# Residue replacements in a minibinder against HxsD

The binder covered a surface made of two helical segments, adjoining loops and a strand edge on the His-Xaa-Ser system protein HxsD from Paraburkholderia. All structures and binding outcomes described here were computed, and none was measured.

Target sequence: MDKEFRIRLLLALQASLLGYVSANIRAVSCGVAGENITVQVVFDGPIAEEDKAAMEEVGSELASHFARELVEMQCIRTDVPQPLRNSTLELLVYQRRE

Starting 82-residue minibinder: MSRRARRLFQLIVYDLYPPVAELFGGELSEREFRRWLIERFKDIESYSDEEIEELVEETMDELGVSEEEREKIKEKIREVMQ

Backbone model:
């Protein structure tokens, strides 16, 4: 992955997350394959419709920073005390203090 | 949202943002303006192609987009719609 693209992606995602990280989110990470940006949001406990809607808003804002790349938001449930190791993509942006 | 709707949404918001941001700097932050555009087009999947074109025209009118930029944006939108 190009270094400038990685910096741009991480800054755009960080900006798009402002106001959207609720207490039940354990981690946010992303990865890129071709023209697809995937963002994984890990929740502790049930994922409400409001959580999904909030993450779609984050995804829409993230996508608006890119001309060609498509953004997919993946909401994943991994409750404590299960570890995050198998629930994060290569670029970690947020991790909740457990 | 379908892949086609996401392509249209992204194209519209991405291409409308730069022509206007410099003109309205100071009244809205970049994020506030970007969110304004996103909110306007968030339900794009629910619209017919004609409704989408109308909303784009209305938005360009409100933002004062030049005729040159309007034609560029409309051509890109037509390519995705086909």
């Amino acid at each position: 992955m190009d270094k400038e693209f990685r910096i741009r992606l991480l800054l755009a995602l960080q900006a798009s997350l402002l106001g959207y990280v609720s207490a039940n989110i354990r981690a946010v990470s992303c990865g890129v394959a071709g023209e697809n940006i995937t963002v994984q949001v890990v929740f502790d406990g049930p994922i409400a419709e409001e959580d999904k809607a909030a993450m779609e808003e984050v995804g829409s804002e993230l996508a608006s920073h890119f001309a060609r790349e498509l953004v997919e938001m993946q909401c994943i449930r991994t409750d404590v005390p299960q570890p995050l190791r198998n629930s994060t993509l290569e670029l970690l942006v947020y991790q909740r203090r457990e | 949202m379908s892949r086609r709707a996401r392509r249209l949404f992204q194209l519209i918001v991405y291409d409308l943002y730069p022509p206007v941001a410099e003109l309205f700097g100071g009244e809205l932050s970049e994020r506030e303006f970007r969110r304004w555009l996103i909110e306007r087009f968030k339900d794009i999947e629910s619209y017919s192609d004609e409704e989408i074109e109308e909303l784009v025209e209305e938005t360009m009118d409100e933002l004062g987009v030049s005729e040159e930029e309007r034609e560029k944006i409309k051509e890109k939108i037509r390519e995705v719609m086909q």

The binder's first helix lay along the target between S60 and V71. Its second helix met target S60, E61, S64 and H65 and reached across to A15, L18 and Y20. Each variant was made from, and compared with, the best design at that point, termed the baseline.

## V13->I, Y14->L and R31->M

The predicted affinity of the variant with V13->I, Y14->L and R31->M appeared lower than that of the baseline. Binder V13 had rested on target S64, and binder Y14 on target H65, F66 and A67. Binder R31 had formed a salt bridge with target E61 and hydrogen bonds to the backbone of A15 and L18. Methionine cannot reproduce these polar interactions, but the variant could not be placed reliably and the three effects were not separable. The starting design was retained.

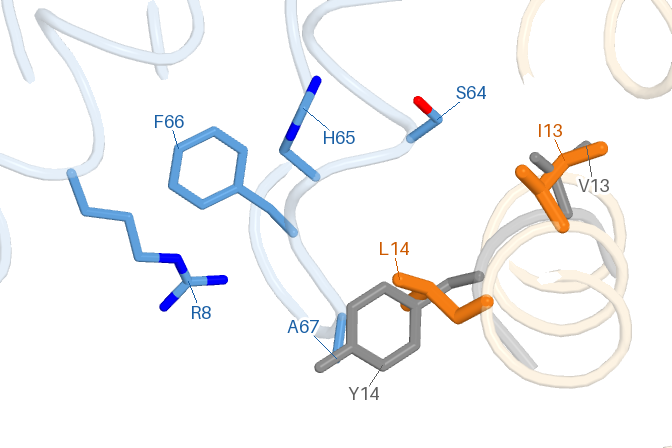
Y14->L and V13->I near target S64, H65, F66 and A67, with old side chains in gray, new ones in orange and target residues in blue. The close-ups each come from a single predicted structure, whose polar contacts are dashed; the text counts only contacts that most of the models share.

## Y14->V, R34->H and R35->F

When Y14->V, R34->H and R35->F were introduced, predicted binding weakened. Binder R34 had hydrogen-bonded to target S64, while binder R35 had hydrogen-bonded to target Y20 and paired with E61. No dependable binding mode emerged without these arginines and the ring of binder Y14. Any of these losses might have contributed, and none of the replacements was kept.

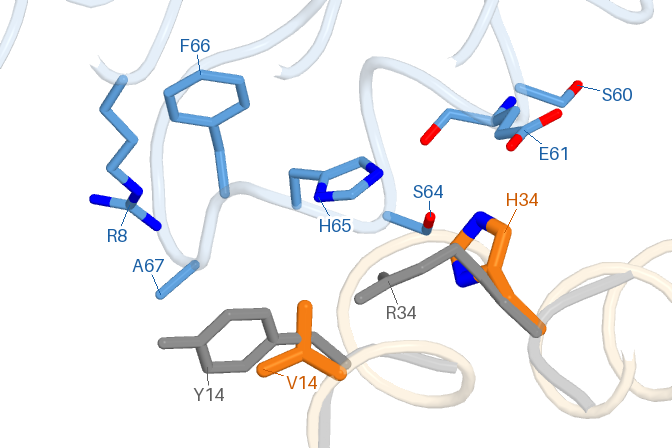
R34->H and Y14->V, superimposed on the earlier design's pose, near target S64, H65, F66 and A67.

## P19->F

Benchmarked against the baseline, the P19->F variant ranked higher for predicted binding. Neither residue at this first-helix position contacted the target consistently, although binder R31 gained a hydrogen bond to the backbone of target S16. Proline lacks the amide hydrogen used in helical bonding, so its removal may have adjusted the fold that presents the interface. This variant became the baseline.

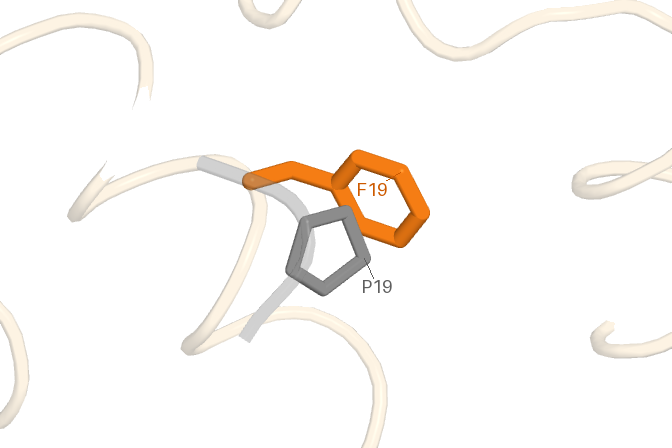
P19->F, with no target residue near enough to be drawn.

## R31->M

R31->M alone was flagged for a large predicted loss of affinity. From the second helix, binder R31 had hydrogen-bonded to the backbone of target A15, S16 and L18, lain against L18 and formed a salt bridge with E61. Methionine preserves a long, flexible chain but has no charge or side-chain donors, and the variant's position on the target was uncertain. The arginine's guanidinium group thus appeared important, and R31 was retained.

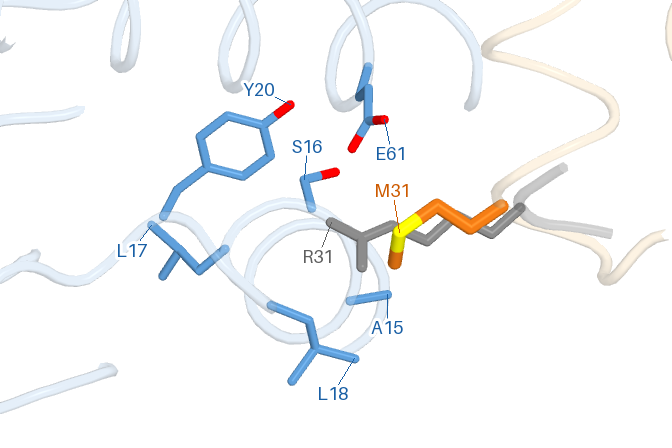
R31->M beside target A15, S16, L18 and E61.

## F9->S, Q10->Y and Y14->W

Together, F9->S, Q10->Y and Y14->W were unfavorable for modelled binding. Binder F9 had touched target S60, and binder Q10 had sat against target A63 while hydrogen-bonding to the backbone of F66 and E69. Larger rings at binder positions 10 and 14 may have fitted this loop poorly, although no reliable complex was available to confirm it. The baseline was unchanged.

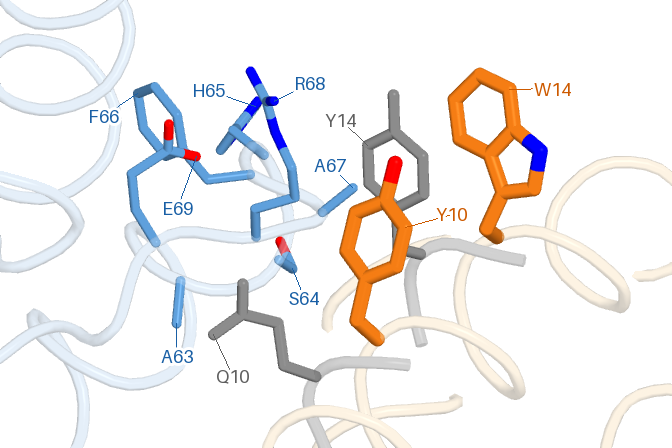
Q10->Y and Y14->W along target residues A63 to E69.

## Q10->Y and V13->Y

Swapping in Q10->Y and V13->Y was predicted to leave a much weaker binder. Binder Q10 and V13 had fitted against the small target residues A63 and S64, whereas the variant found no convincing placement. Tyrosines plausibly crowded this close approach, besides removing the glutamine amide that bonded to the target backbone. Both replacements were discarded.

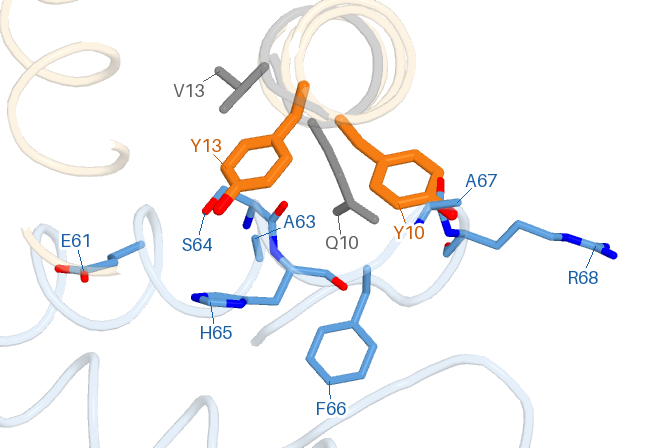
Q10->Y and V13->Y, overlaid on the earlier design's pose, near target A63, S64 and F66.

## R34->Y

The computed affinity of the R34->Y variant seemed lower than the baseline's. Binder R34 had hydrogen-bonded to the side chain and backbone of target S64 and leaned on H65. The tyrosine's contacts could not be assigned, but its rigid ring probably could not imitate the flexible reach and multiple donors of arginine. R34 was kept.

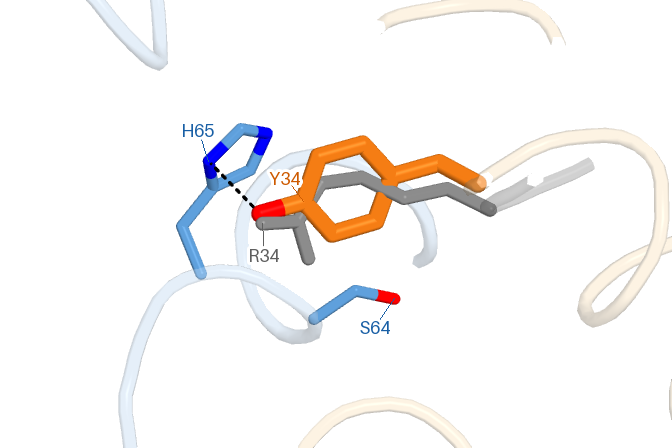
R34->Y beside target S64 and H65.

## F9->Y and I38->T

When F9->Y and I38->T entered the baseline, modelled binding weakened. Binder Y9 still rested on target S60, and binder Q10 gained contact with target L70. However, binder I38 had covered target S60 and E61, whereas threonine reached only S60. The smaller, more polar side chain may have cost useful packing, though an effect of the added hydroxyl at position 9 could not be excluded. Neither replacement was adopted.

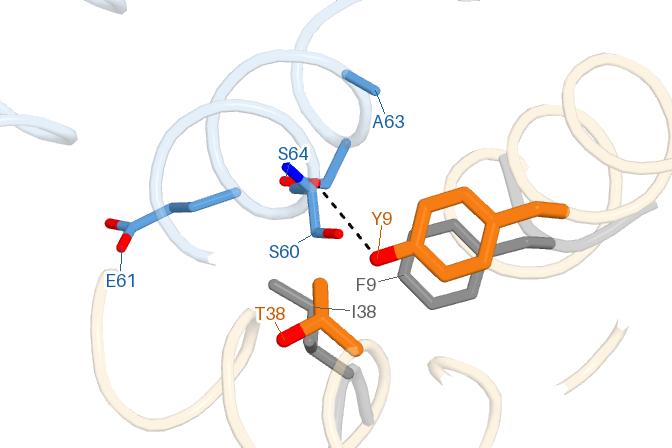
I38->T and F9->Y near target S60, E61, A63 and S64.

## R6->P and F9->E

Against the baseline, the variant with R6->P and F9->E ranked far lower for predicted binding. Binder R6 had only grazed target L70 and V71, and binder F9 had lain on target S60. The variant had no trustworthy placement. Proline may have distorted the first helix, and glutamate may have been repelled by nearby target E61. The baseline stood.

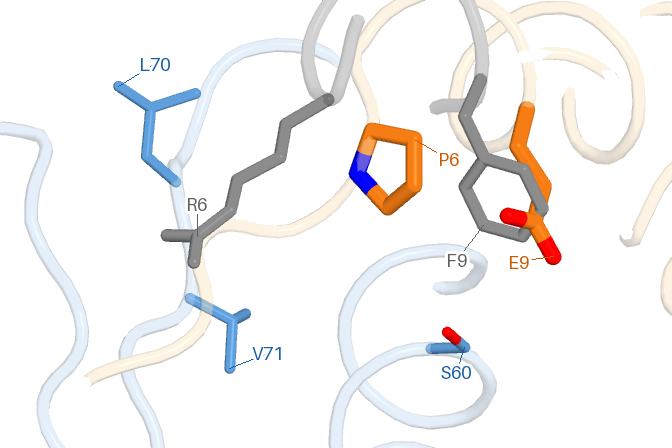
R6->P and F9->E near target S60, L70 and V71.

## F9->H and D15->N

The pair F9->H and D15->N was flagged for a large predicted gain in affinity. Histidine made lighter contact with target S60 than phenylalanine had, and binder position 15 had no persistent target contact before or after. Elsewhere on the first helix, binder R7 and Q10 gained hydrogen bonds to the backbone of target A67 and A63, respectively. A smaller ring or the loss of a negative charge may have let the helix settle more favorably. Both replacements were carried forward.

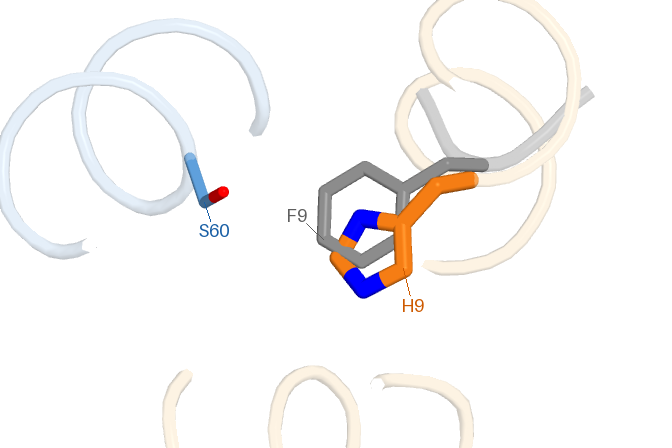
F9->H beside target S60.

## Q10->I and R31->E

Q10->I with R31->E was strongly unfavorable for predicted binding. The isoleucine side chain could not replace the hydrogen bonds from binder Q10 to the backbone of target A63, F66 and E69. Glutamate at binder position 31 reversed the charge facing target E61, probably turning attraction into repulsion. The bound arrangement became uncertain, and the variant was set aside.

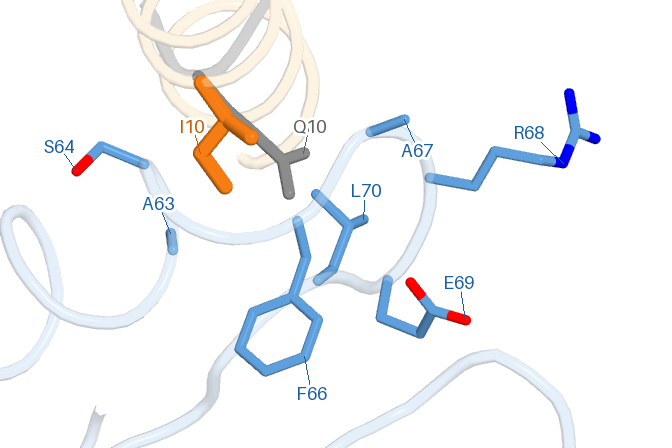
Q10->I, superimposed on the earlier design's pose, near target A63, F66 and E69.

## R78->Y

Swapping in R78->Y was expected to leave an about equally good binder. Position 78 lay in the binder's fourth helix, where neither side chain engaged the target steadily, consistent with the neutral result. The baseline was retained.

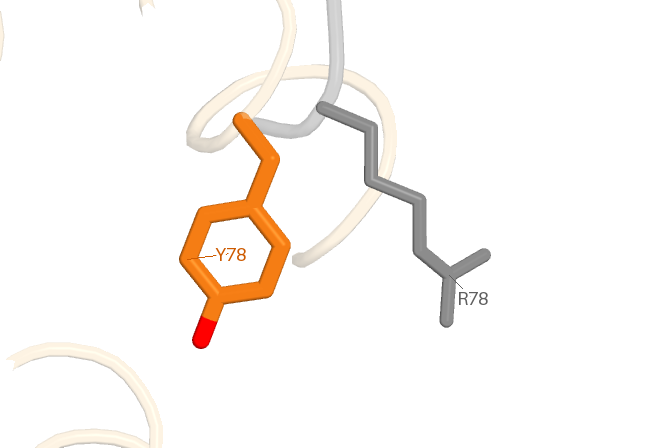
R78->Y, with no target residue within drawing range.

## D43->H and R78->Y

The predicted affinity of the variant with D43->H and R78->Y appeared about the same as the baseline's. Although binder position 43 belonged to the second helix, it made no lasting target contact with either side chain, and neither did position 78. The pair was not adopted.

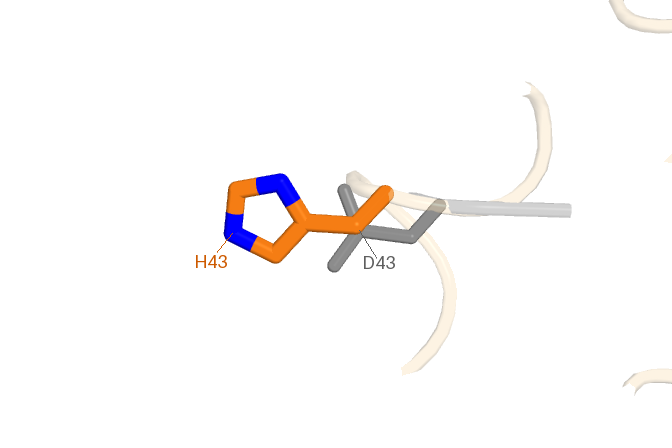
D43->H, with no target residue close enough to show.

## F33->K, S66->P and R78->Y

When F33->K, S66->P and R78->Y were introduced, predicted binding improved greatly. These binder positions, in the second helix, a loop and the fourth helix, had no stable target contacts before or after, so contacts did not explain the gain. Since R78->Y alone had been neutral, the added lysine, a stiffer loop or the combination may have acted indirectly. All three joined the baseline.

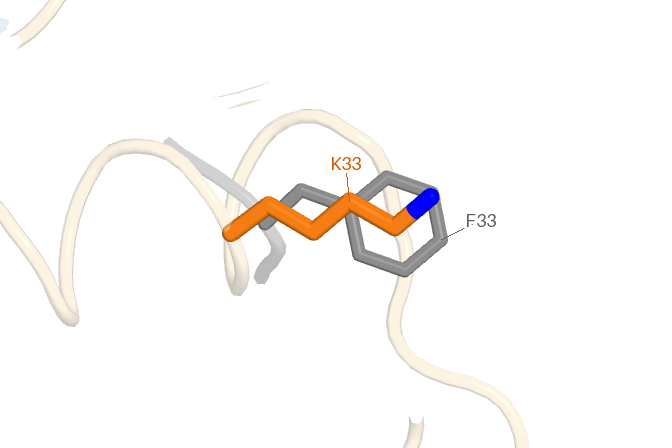
F33->K, with no target residue near enough to appear.

## R3->K, R31->H and I38->P

Benchmarked against that baseline, the variant with R3->K, R31->H and I38->P ranked far lower for computed binding. Binder R3 had hydrogen-bonded to target N36 and rested on L70. Histidine at binder position 31, shorter than arginine and mostly uncharged, was unlikely to bridge target E61 and the backbone around S16. Proline at position 38 may also have disturbed the second helix where it met target S60 and E61. No well-defined complex was obtained, and the baseline was kept.

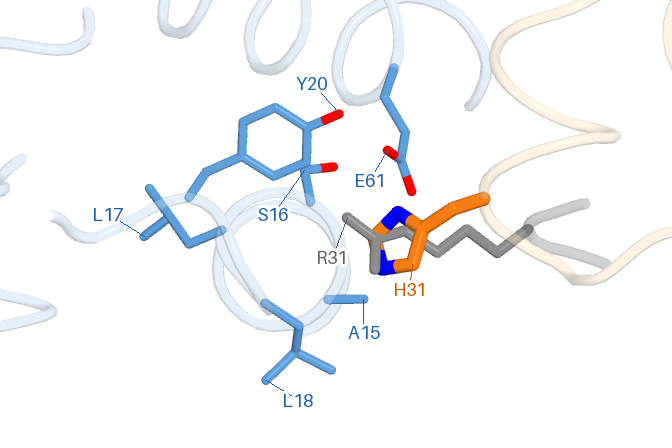
R31->H beside target A15, S16, L18 and E61.

## H9->W, V13->N and E27->D

The combination of H9->W, V13->N and E27->D was flagged for a large predicted loss of affinity. Tryptophan made fuller contact with target S60 than histidine had, but asparagine only brushed target S64, where valine had fitted closely. Binder Q10 lost its hydrogen bond to the backbone of target A63, while binder loop position 27 remained without steady contact. The bulkier ring, the polar replacement for valine or both may have shifted the first helix. The variant was not retained.

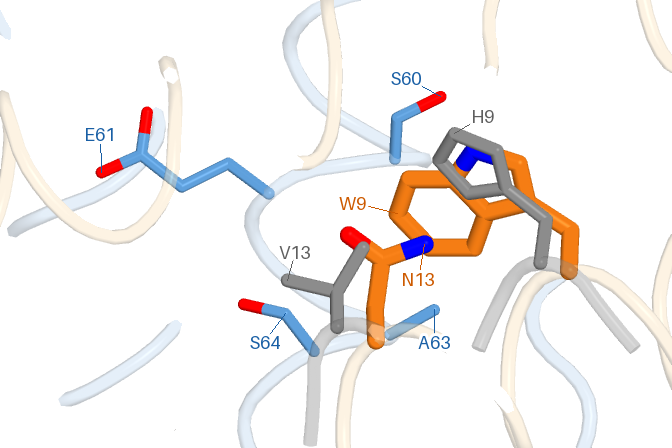
H9->W and V13->N near target S60, A63 and S64.

## Final design

The best design carried F9->H, D15->N, P19->F, F33->K, S66->P and R78->Y. It ranked far above the starting design for predicted binding, and its interface was modelled with confidence.

Final sequence: MSRRARRLHQLIVYNLYPFVAELFGGELSEREKRRWLIERFKDIESYSDEEIEELVEETMDELGVPEEEREKIKEKIYEVMQ

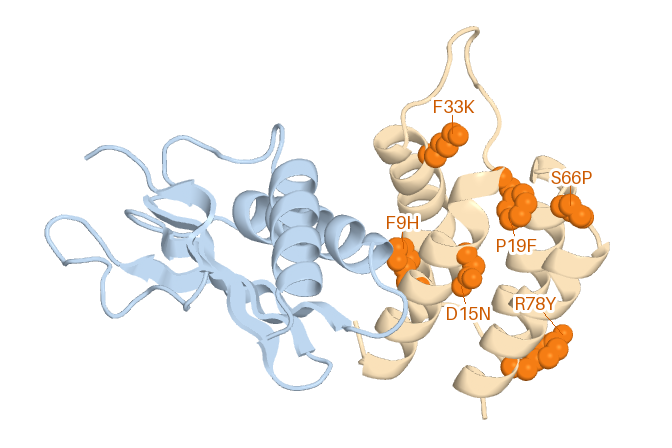
The final complex, with the target in pale blue, the binder in pale orange and side chains that differ from the start as orange spheres.

## What the predictions favored

The predictions favored polar side chains able to reach the target's exposed backbone, together with positive charge near target E61. Binder R31 supplied both, and binder R34 bonded to target S64; single replacements supported arginine at each position. Binder Q10 bonded to the backbone of target A63, F66 and E69, and binder R35 engaged target Y20 and E61, although these were changed only in combinations. Binder R3, R6 and R7 extended the hydrogen bonding to target N36, V71 and A67.

Packing came from compact, nonpolar V13 against target S64, aromatic Y14 against target H65 to A67, and I38 against target S60 and E61. At binder position 9, a lightly touching histidine accompanied the best results. The predicted gains preserved the main contact residues and came with replacements at the margin of the interface or outside it.

The predictions disfavored removing arginine at binder position 31 or 34. With less certainty, because the replacements were combined, they also argued against acidic residues near target E61, bulky rings at binder positions 10 and 13, polar substitutes for V13 or I38, and proline within either contacting helix.